# Fitting an antibody to the helical surface of a DUF488 protein

This site on a DUF488 family protein poses a mixed chemical problem. Its helices present a tryptophan, leucines and alanines, with acidic and basic side chains close by. A binder has to cover the nonpolar surface while leaving the charged groups either paired or in water.

Target sequence: MDRVLRMKRVYDPPAGDDGHRVLVDRLWPRGLAKEAARVDEWPKEVTPSTELRKWYHEDPDGRRDEFTRRYLHELDGPDQQAGLARLWAALGRGPVTLLTSAKDVAHSHVPVLVSVLEGKPGSGGHGGRPHGGGPKS

Starting antibody Fv: VH: QVQLVQSGAEVKKPGSSVKVSCKASGGTFSDFFIIWVRQAPGQGLEWMGRILPVFGATNYAQKFQGRVTITADKSTTTAYMELSSLRSEDTAVYYCARQNLRRIFNGSDDWGQGTLVTVSS VL: DIQMTQSPSTLSASVGDRVTITCRASQSIYSYLAWYQQKPGKAPKLLIYKTSTLQSGVPSRFSGSGSGTEFTLTISSLQPDDFATYYCQQSSLRSSTFGQGTKLEIK

The two are predicted to dock like this:
Amino acid sequence: MDRVLRMKRVYDPPAGDDGHRVLVDRLWPRGLAKEAARVDEWPKEVTPSTELRKWYHEDPDGRRDEFTRRYLHELDGPDQQAGLARLWAALGRGPVTLLTSAKDVAHSHVPVLVSVLEGKPGSGGHGGRPHGGGPKS
Amino acid sequence: QVQLVQSGAEVKKPGSSVKVSCKASGGTFSDFFIIWVRQAPGQGLEWMGRILPVFGATNYAQKFQGRVTITADKSTTTAYMELSSLRSEDTAVYYCARQNLRRIFNGSDDWGQGTLVTVSS
Amino acid sequence: DIQMTQSPSTLSASVGDRVTITCRASQSIYSYLAWYQQKPGKAPKLLIYKTSTLQSGVPSRFSGSGSGTEFTLTISSLQPDDFATYYCQQSSLRSSTFGQGTKLEIK
């Protein structure tokens, strides 16, 4: 019953053990062709709103807690809940890798999404966490 | 209105299996999880697992992993819970309930009437 | 799985009393906490979901609050119909867990 959920930069090369590759950014990654990205799913409904993302990037270090609260609130919407249910079903079928263009995956929205999918605030993803710097918009 | 109607009471011997049905009358499966919960006499509620019939996806509580199988038949709008290797402590009322996939954290507001399963030698 | 512990296990109270039932999680959880009422021989009835949102048709004397590891159900003025057993439930995409229940009895 081990569900494998990973976080990865979309610019890192696809790996054979990535499984279902899910882009969790609102915008397509700059400079990356769709064929090269090998994205299997792009559920924009589970990503932060454009307004929330821009607001967070003005002061990521100071706004992390409030960003987390606002993003969790956005995820309560019906379309967001349905998107989360689809990702949950995918985890039952094999490994899932969440992809982002953020340079610092650990300070992006992706860990919040991972904790919701795993059902634990502050729980980490499986295996090693991606490294990185602060998010950029 | 959707009603969840469960199969009738059963008496089973230890080591056997039971399969309880839960039919959704007047509704669909497409937007709902079907949840299974049991309650032993004088005891609390115990979540067993769920199915999302539109995707055929299931998950089970760790306690029941390996003994429980939850299935669904979309053509009859019926979910099933099968519990194997029965023991006396599996004597309980077994409930099904539904949960909207667009409100997956809102709890369960529609419940079947319950099915008593008695396991005795 | 996350364990949910309710207190008290049994509570005696009179009509008109204000009562509070507590549910504690073994680790921090999100606000995805529901409260149910159950009477003997009946299926559970949903009262509150997402910690504090009242289910349609439930009297306003019921309320919920809490965050993190500690959550409460409050009945502001008990009515005769409120004597029952109460359960909390945490839900996640991975699994769900009920508390062991609180029996509310007439004093």

All structures and outcomes here are computed predictions, plausible but untested by experiment. Antibody residues carry H: for the heavy chain or L: for the light chain, and target residues have no prefix. Numbering runs sequentially along each chain and follows no antibody scheme. Each trial mutates the working design, the best design up to that point.

## Trial 1: H:A57M and H:R102F

H:A57, in CDR-H2, rests against W88 and A89. H:R102, in CDR-H3, lies against P78 and forms a salt bridge with D79. Would a variant with H:A57M and H:R102F bind more weakly than the starting design, or more strongly?

Prediction: Far more weakly, most likely. The variant has no reliable placement on the target, so its contacts are unknown. Methionine may crowd W88, and phenylalanine cannot pair with an acid, but this trial cannot divide the blame. The starting design remains the working design.

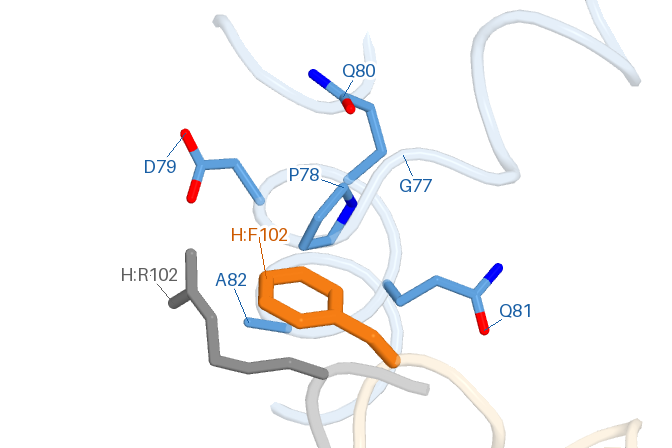
H:R102F laid onto the earlier design's pose, with the old side chain gray, the new one orange, and target residues G77 through A82 blue. Dashes in these pictures mark polar contacts in a single prediction; the description keeps to bonds found in a majority of the models.

## Trial 2: H:G56D

H:G56, in CDR-H2, makes no lasting contact with the target. Is H:G56D harmful or helpful to the complex?

Prediction: Helpful. The aspartate makes no lasting contact either, although a salt bridge appears elsewhere, between L:K50 and D76. Replacing a flexible glycine may steady the loop, but no direct contact explains the gain. H:G56D joins the working design.

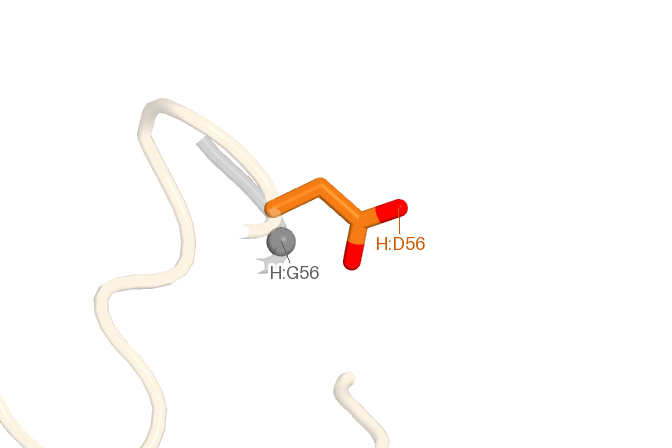
H:G56D, with no target residue near enough to be drawn.

## Trial 3: H:R103G

H:R103, in CDR-H3, only grazes Q81. Does removing its side chain with H:R103G affect how the antibody binds?

Prediction: It doesn't appear to. Glycine still brushes Q81. H:L101 gains a backbone-to-backbone hydrogen bond with A82, while D76 exchanges its salt bridge with L:K50 for a hydrogen bond with L:Y32. The arginine probably contributes little, or these changes offset its loss. The mutation is not kept.

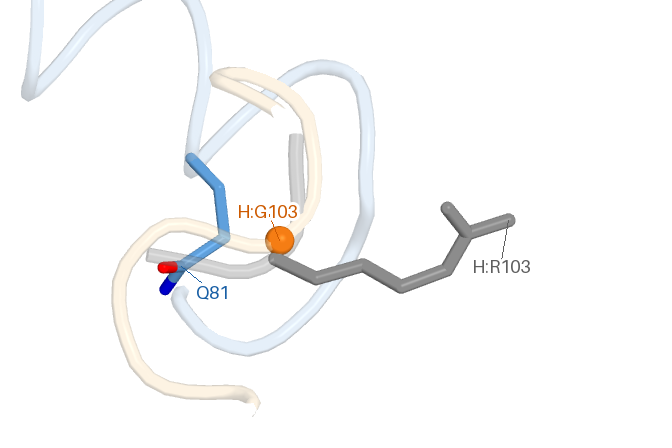
H:R103G beside target residue Q81.

## Trial 4: H:N59K and L:Y32F

H:N59, in CDR-H2, sits against W88, and L:Y32, in CDR-L1, lightly contacts D76. How would you summarise the binding consequence of H:N59K together with L:Y32F?

Prediction: Greatly reduced binding is expected, and no dependable bound arrangement emerges. Lysine brings a longer, charged side chain to the tryptophan, while phenylalanine lacks the hydroxyl that could bond with D76. Either or both could be responsible, and neither is kept.

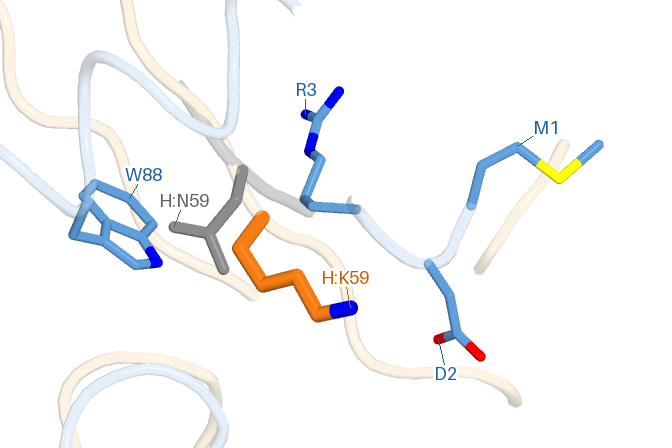
H:N59K with target residues M1, D2, R3 and W88.

## Trial 5: H:R102N

In the working design, H:R102 contacts P78 and A82 and pairs with D79. Claim: the H:R102N variant is a better binder. Agree or disagree?

Prediction: Disagree; it is predicted to bind far worse, and its position on the target becomes uncertain. Asparagine is polar but short and neutral, which suggests that this position needs arginine's reach, its charge, or both. H:R102 stays.

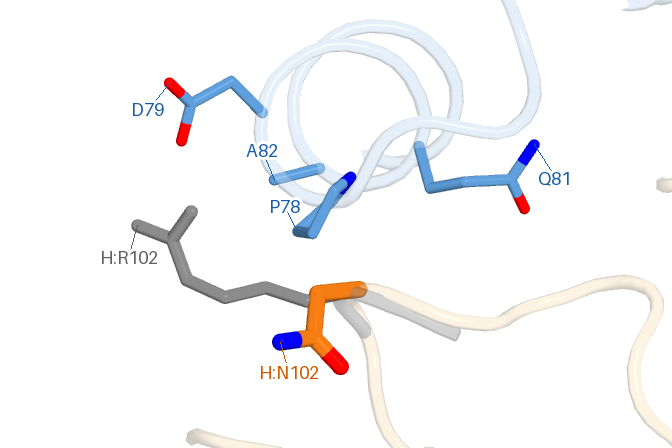
H:R102N with target residues P78, D79, Q81 and A82.

## Trial 6: H:A57Y

The small H:A57 lies against W88 and A89. With H:A57Y, is binding tightened or loosened?

Prediction: Loosened greatly, by the look of the model, which yields no trustworthy complex. A methyl group can sit close to a helix where an aromatic ring probably cannot. Limited room would also fit the result with methionine in trial 1, although that mutation was not tested alone. H:A57 stays.

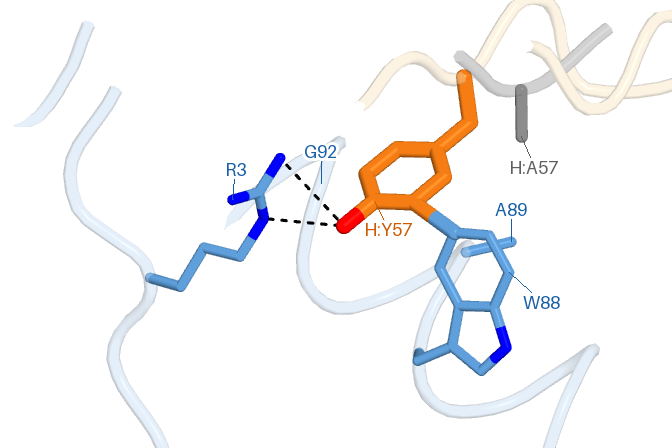
H:A57Y with target residues R3, W88, A89 and G92.

## Trial 7: H:R102Y

H:R102 offers nonpolar contact to P78 and A82, and a positive charge to D79. Would the H:R102Y variant bind more weakly than the working design, or more strongly?

Prediction: Much more weakly, most likely, with no well-defined binding geometry. Aromatic rings often stack well on proline, but tyrosine is no substitute here. Every replacement so far is neutral, so a flexible cation near the acidic D79 seems to be what is missing. Arginine is retained.

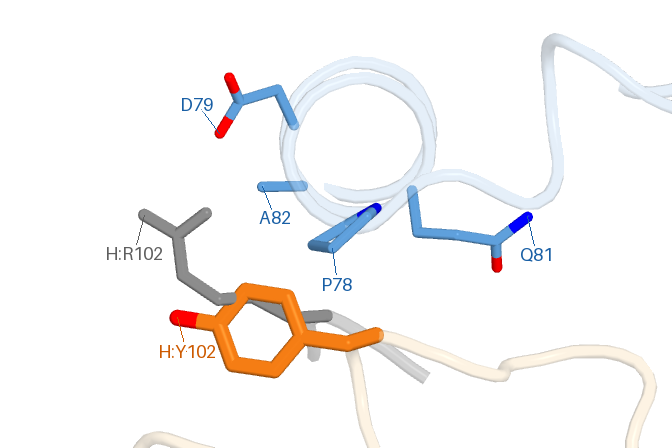
H:R102Y with target residues P78, D79, Q81 and A82.

## Trial 8: H:F105T

H:F105, in CDR-H3, leans on Q81. Is H:F105T harmful or helpful to the complex?

Prediction: Harmful. Threonine only skims D76 and Q81. Elsewhere, L:Y30 gains a hydrogen bond to the backbone of G122, and the salt bridge between L:K50 and D76 disappears. The smaller side chain probably cannot cover Q81 as a broad ring does. The working design keeps H:F105.

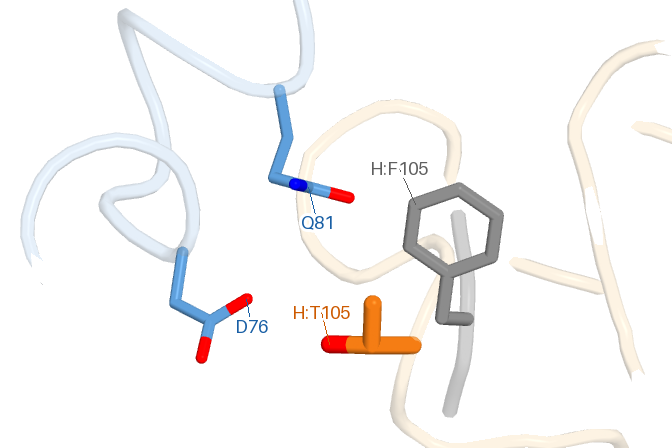
H:F105T with target residues D76 and Q81.

## Trial 9: H:F55Y and L:R94W

H:F55, in CDR-H2, lies across R86 and A89, while L:R94, in CDR-L3, rests on E118. Does combining H:F55Y with L:R94W affect how the antibody binds?

Prediction: It seems to: computed binding improves greatly. H:Y55 keeps the contacts with R86 and A89, and L:W94 reaches R3 and L91 as well as E118. L:Y32 now hydrogen-bonds to D76 and touches P121, while L:K50 loses its salt bridge with D76.

The added hydroxyl, the larger ring in CDR-L3, or both might seat the antibody better; this trial cannot separate them. Both mutations enter the working design.

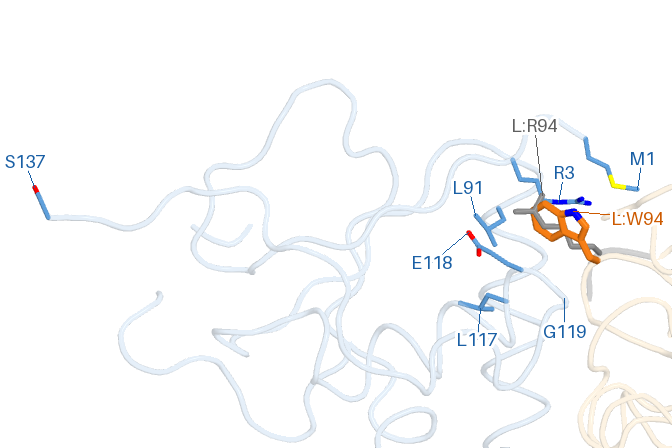
L:R94W with target residues including R3, L91, L117, E118 and G119.

## Trial 10: L:W94K

The new L:W94 contacts R3, L91 and E118. How would you summarise the binding consequence of L:W94K?

Prediction: Enhanced binding is expected. Lysine makes only glancing contact with E118 and G119, so packing does not explain the gain. Its charge may suit the nearby E118, though the original arginine was also positive, and the two are not compared directly. The tryptophan's extra contacts appear dispensable. L:K94 is carried forward.

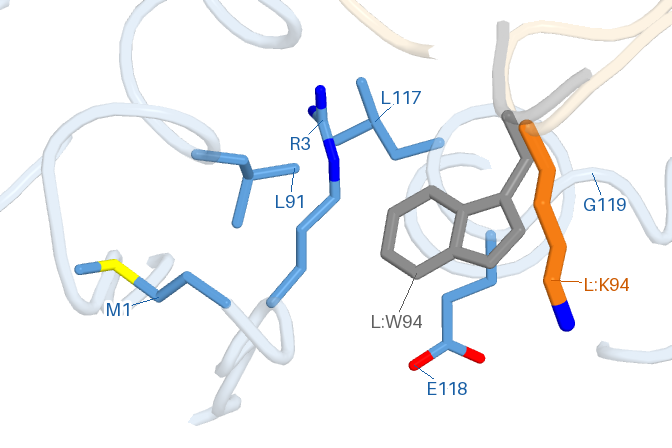
L:W94K with target residues M1, R3, L91, L117, E118 and G119.

## Trial 11: L:I29K and L:L93Y

L:I29, in CDR-L1, just reaches P121. L:L93, in CDR-L3, nestles against W88, V116 and L117, and its backbone hydrogen-bonds to W88. Claim: L:I29K with L:L93Y gives a better binder than the working design. Agree or disagree?

Prediction: Disagree; modelled binding is far worse. The antibody shifts, leaving L:Y93 against W88 and L91, and L:K29 loosely beside E118, G119 and K120. W88 gains contact with H:F105 but loses H:F33, H:L52 and H:A57.

Tyrosine may be too large for the leucine's niche and so displace the heavy chain from W88, but the lysine could also contribute. Neither mutation is kept.

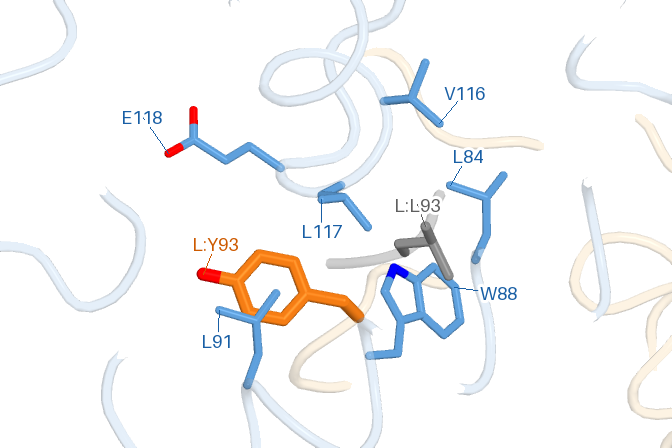
L:L93Y with target residues L84, W88, L91, V116, L117 and E118.

## Trial 12: H:Y55F

H:Y55 lies over R86 and A89. With H:Y55F, which removes only its hydroxyl, is binding tightened or loosened?

Prediction: Sharply loosened, by the look of the model. The ring still meets R86 and A89. Elsewhere, H:I104 loses A85, L:Y32 loses P121, and L:L93 exchanges V116 for L84.

This reversal isolates the hydroxyl and suggests that H:F55Y contributed to the gain in trial 9. No hydrogen bond from that hydroxyl to the target is evident, so it may act by influencing how the whole antibody sits. H:Y55 stays.

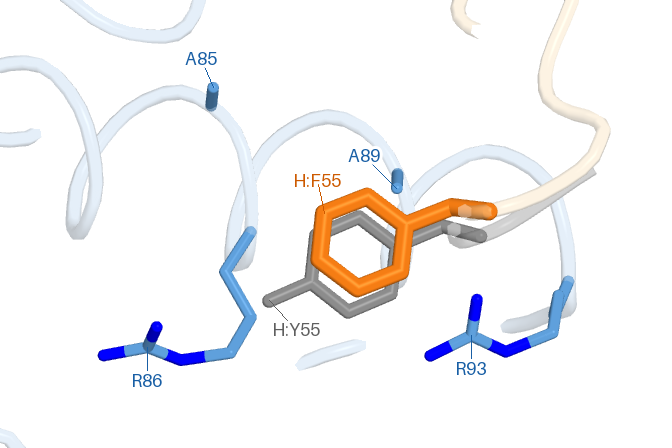
H:Y55F with target residues A85, R86, A89 and R93.

## Trial 13: H:F105S

H:F105 still covers Q81. Would the H:F105S variant bind more weakly than the working design, or more strongly?

Prediction: Far more weakly, most likely, and the antibody cannot be placed with confidence. Serine, like threonine, is small and polar. Both results suggest that a broad nonpolar face serves this position better than a hydroxyl, even though Q81 is itself polar. Phenylalanine is retained.

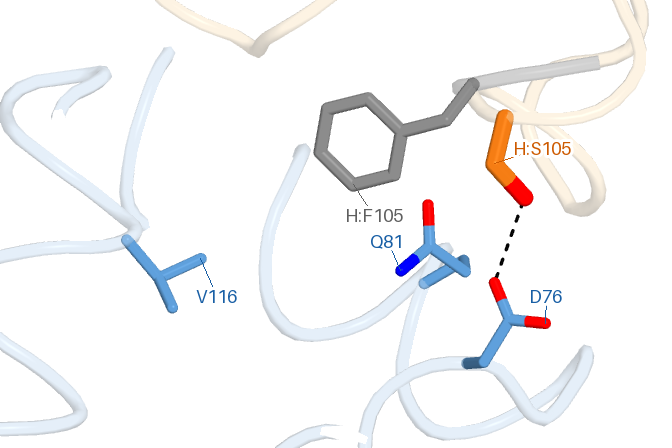
H:F105S with target residues D76, Q81 and V116.

## Trial 14: H:Y55H

H:Y55 presents its phenol ring to R86 and A89. Is H:Y55H, which substitutes a smaller polar ring, harmful or helpful to the complex?

Prediction: Very harmful. Histidine still contacts R86 and A89, while L:Y30 gains S115 and L:K94 settles against E118. However, H:I104 loses A85, and L:Y32 loses both its contact with P121 and its hydrogen bond to D76.

The same A85 and P121 contacts vanish with phenylalanine, which suggests that this seating depends on tyrosine's full ring and hydroxyl together. The mutation is not kept.

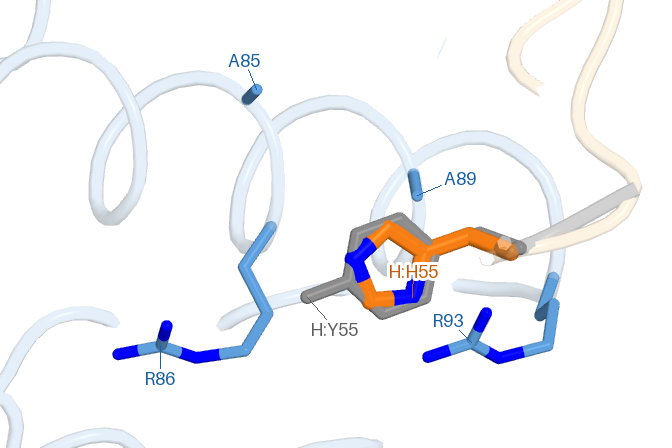
H:Y55H with target residues A85, R86, A89 and R93.

## The final design

The best design overall comes from trial 10 and differs from the start by H:F55Y, H:G56D and L:R94K. It is predicted to bind far better than the starting antibody, and its interface is modelled with confidence.

Final sequence: VH: QVQLVQSGAEVKKPGSSVKVSCKASGGTFSDFFIIWVRQAPGQGLEWMGRILPVYDATNYAQKFQGRVTITADKSTTTAYMELSSLRSEDTAVYYCARQNLRRIFNGSDDWGQGTLVTVSS VL: DIQMTQSPSTLSASVGDRVTITCRASQSIYSYLAWYQQKPGKAPKLLIYKTSTLQSGVPSRFSGSGSGTEFTLTISSLQPDDFATYYCQQSSLKSSTFGQGTKLEIK

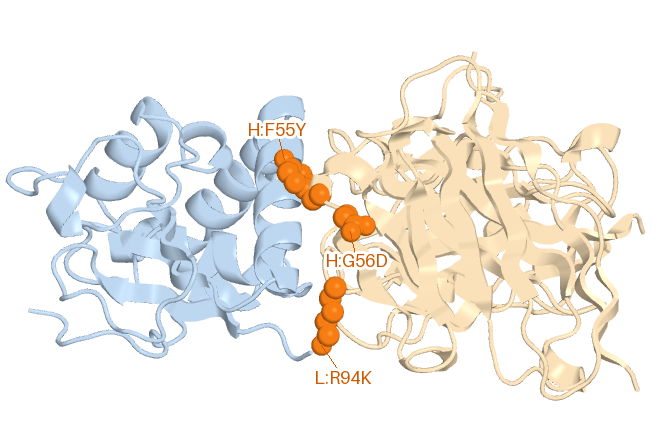
The whole final complex, with the target pale blue, the antibody pale orange, and side chains that differ from the start as orange spheres.

## What this target wants from a binder

The predictions favor a close fit around W88, supplied by H:F33, H:R50, H:L52, H:A57, H:N59 and L:L93. A small side chain suits H:57. Asparagine at H:59 and leucine at L:93 are the cautious choices, although their replacements were tested only alongside other mutations.

Along the same helix, the predictions favor tyrosine at H:55 over R86 and A89, phenylalanine at H:105 on Q81, and arginine at H:102 beside P78. The salt bridge to D79 is absent from the final model, so it may not fully explain the preference for arginine. H:I104 adds a backbone hydrogen bond to Q81 and contact with A85. On the light chain, L:Y30 and L:Y32 cover P121, with L:Y32 also bonding to D76.

At the edges, the predictions favor aspartate over glycine at H:56 and lysine over tryptophan at L:94, despite little direct contact, and they tolerate glycine at H:103. They argue against bulk at H:57, neutral replacements at H:102, small polar residues at H:105, and even close relatives of tyrosine at H:55.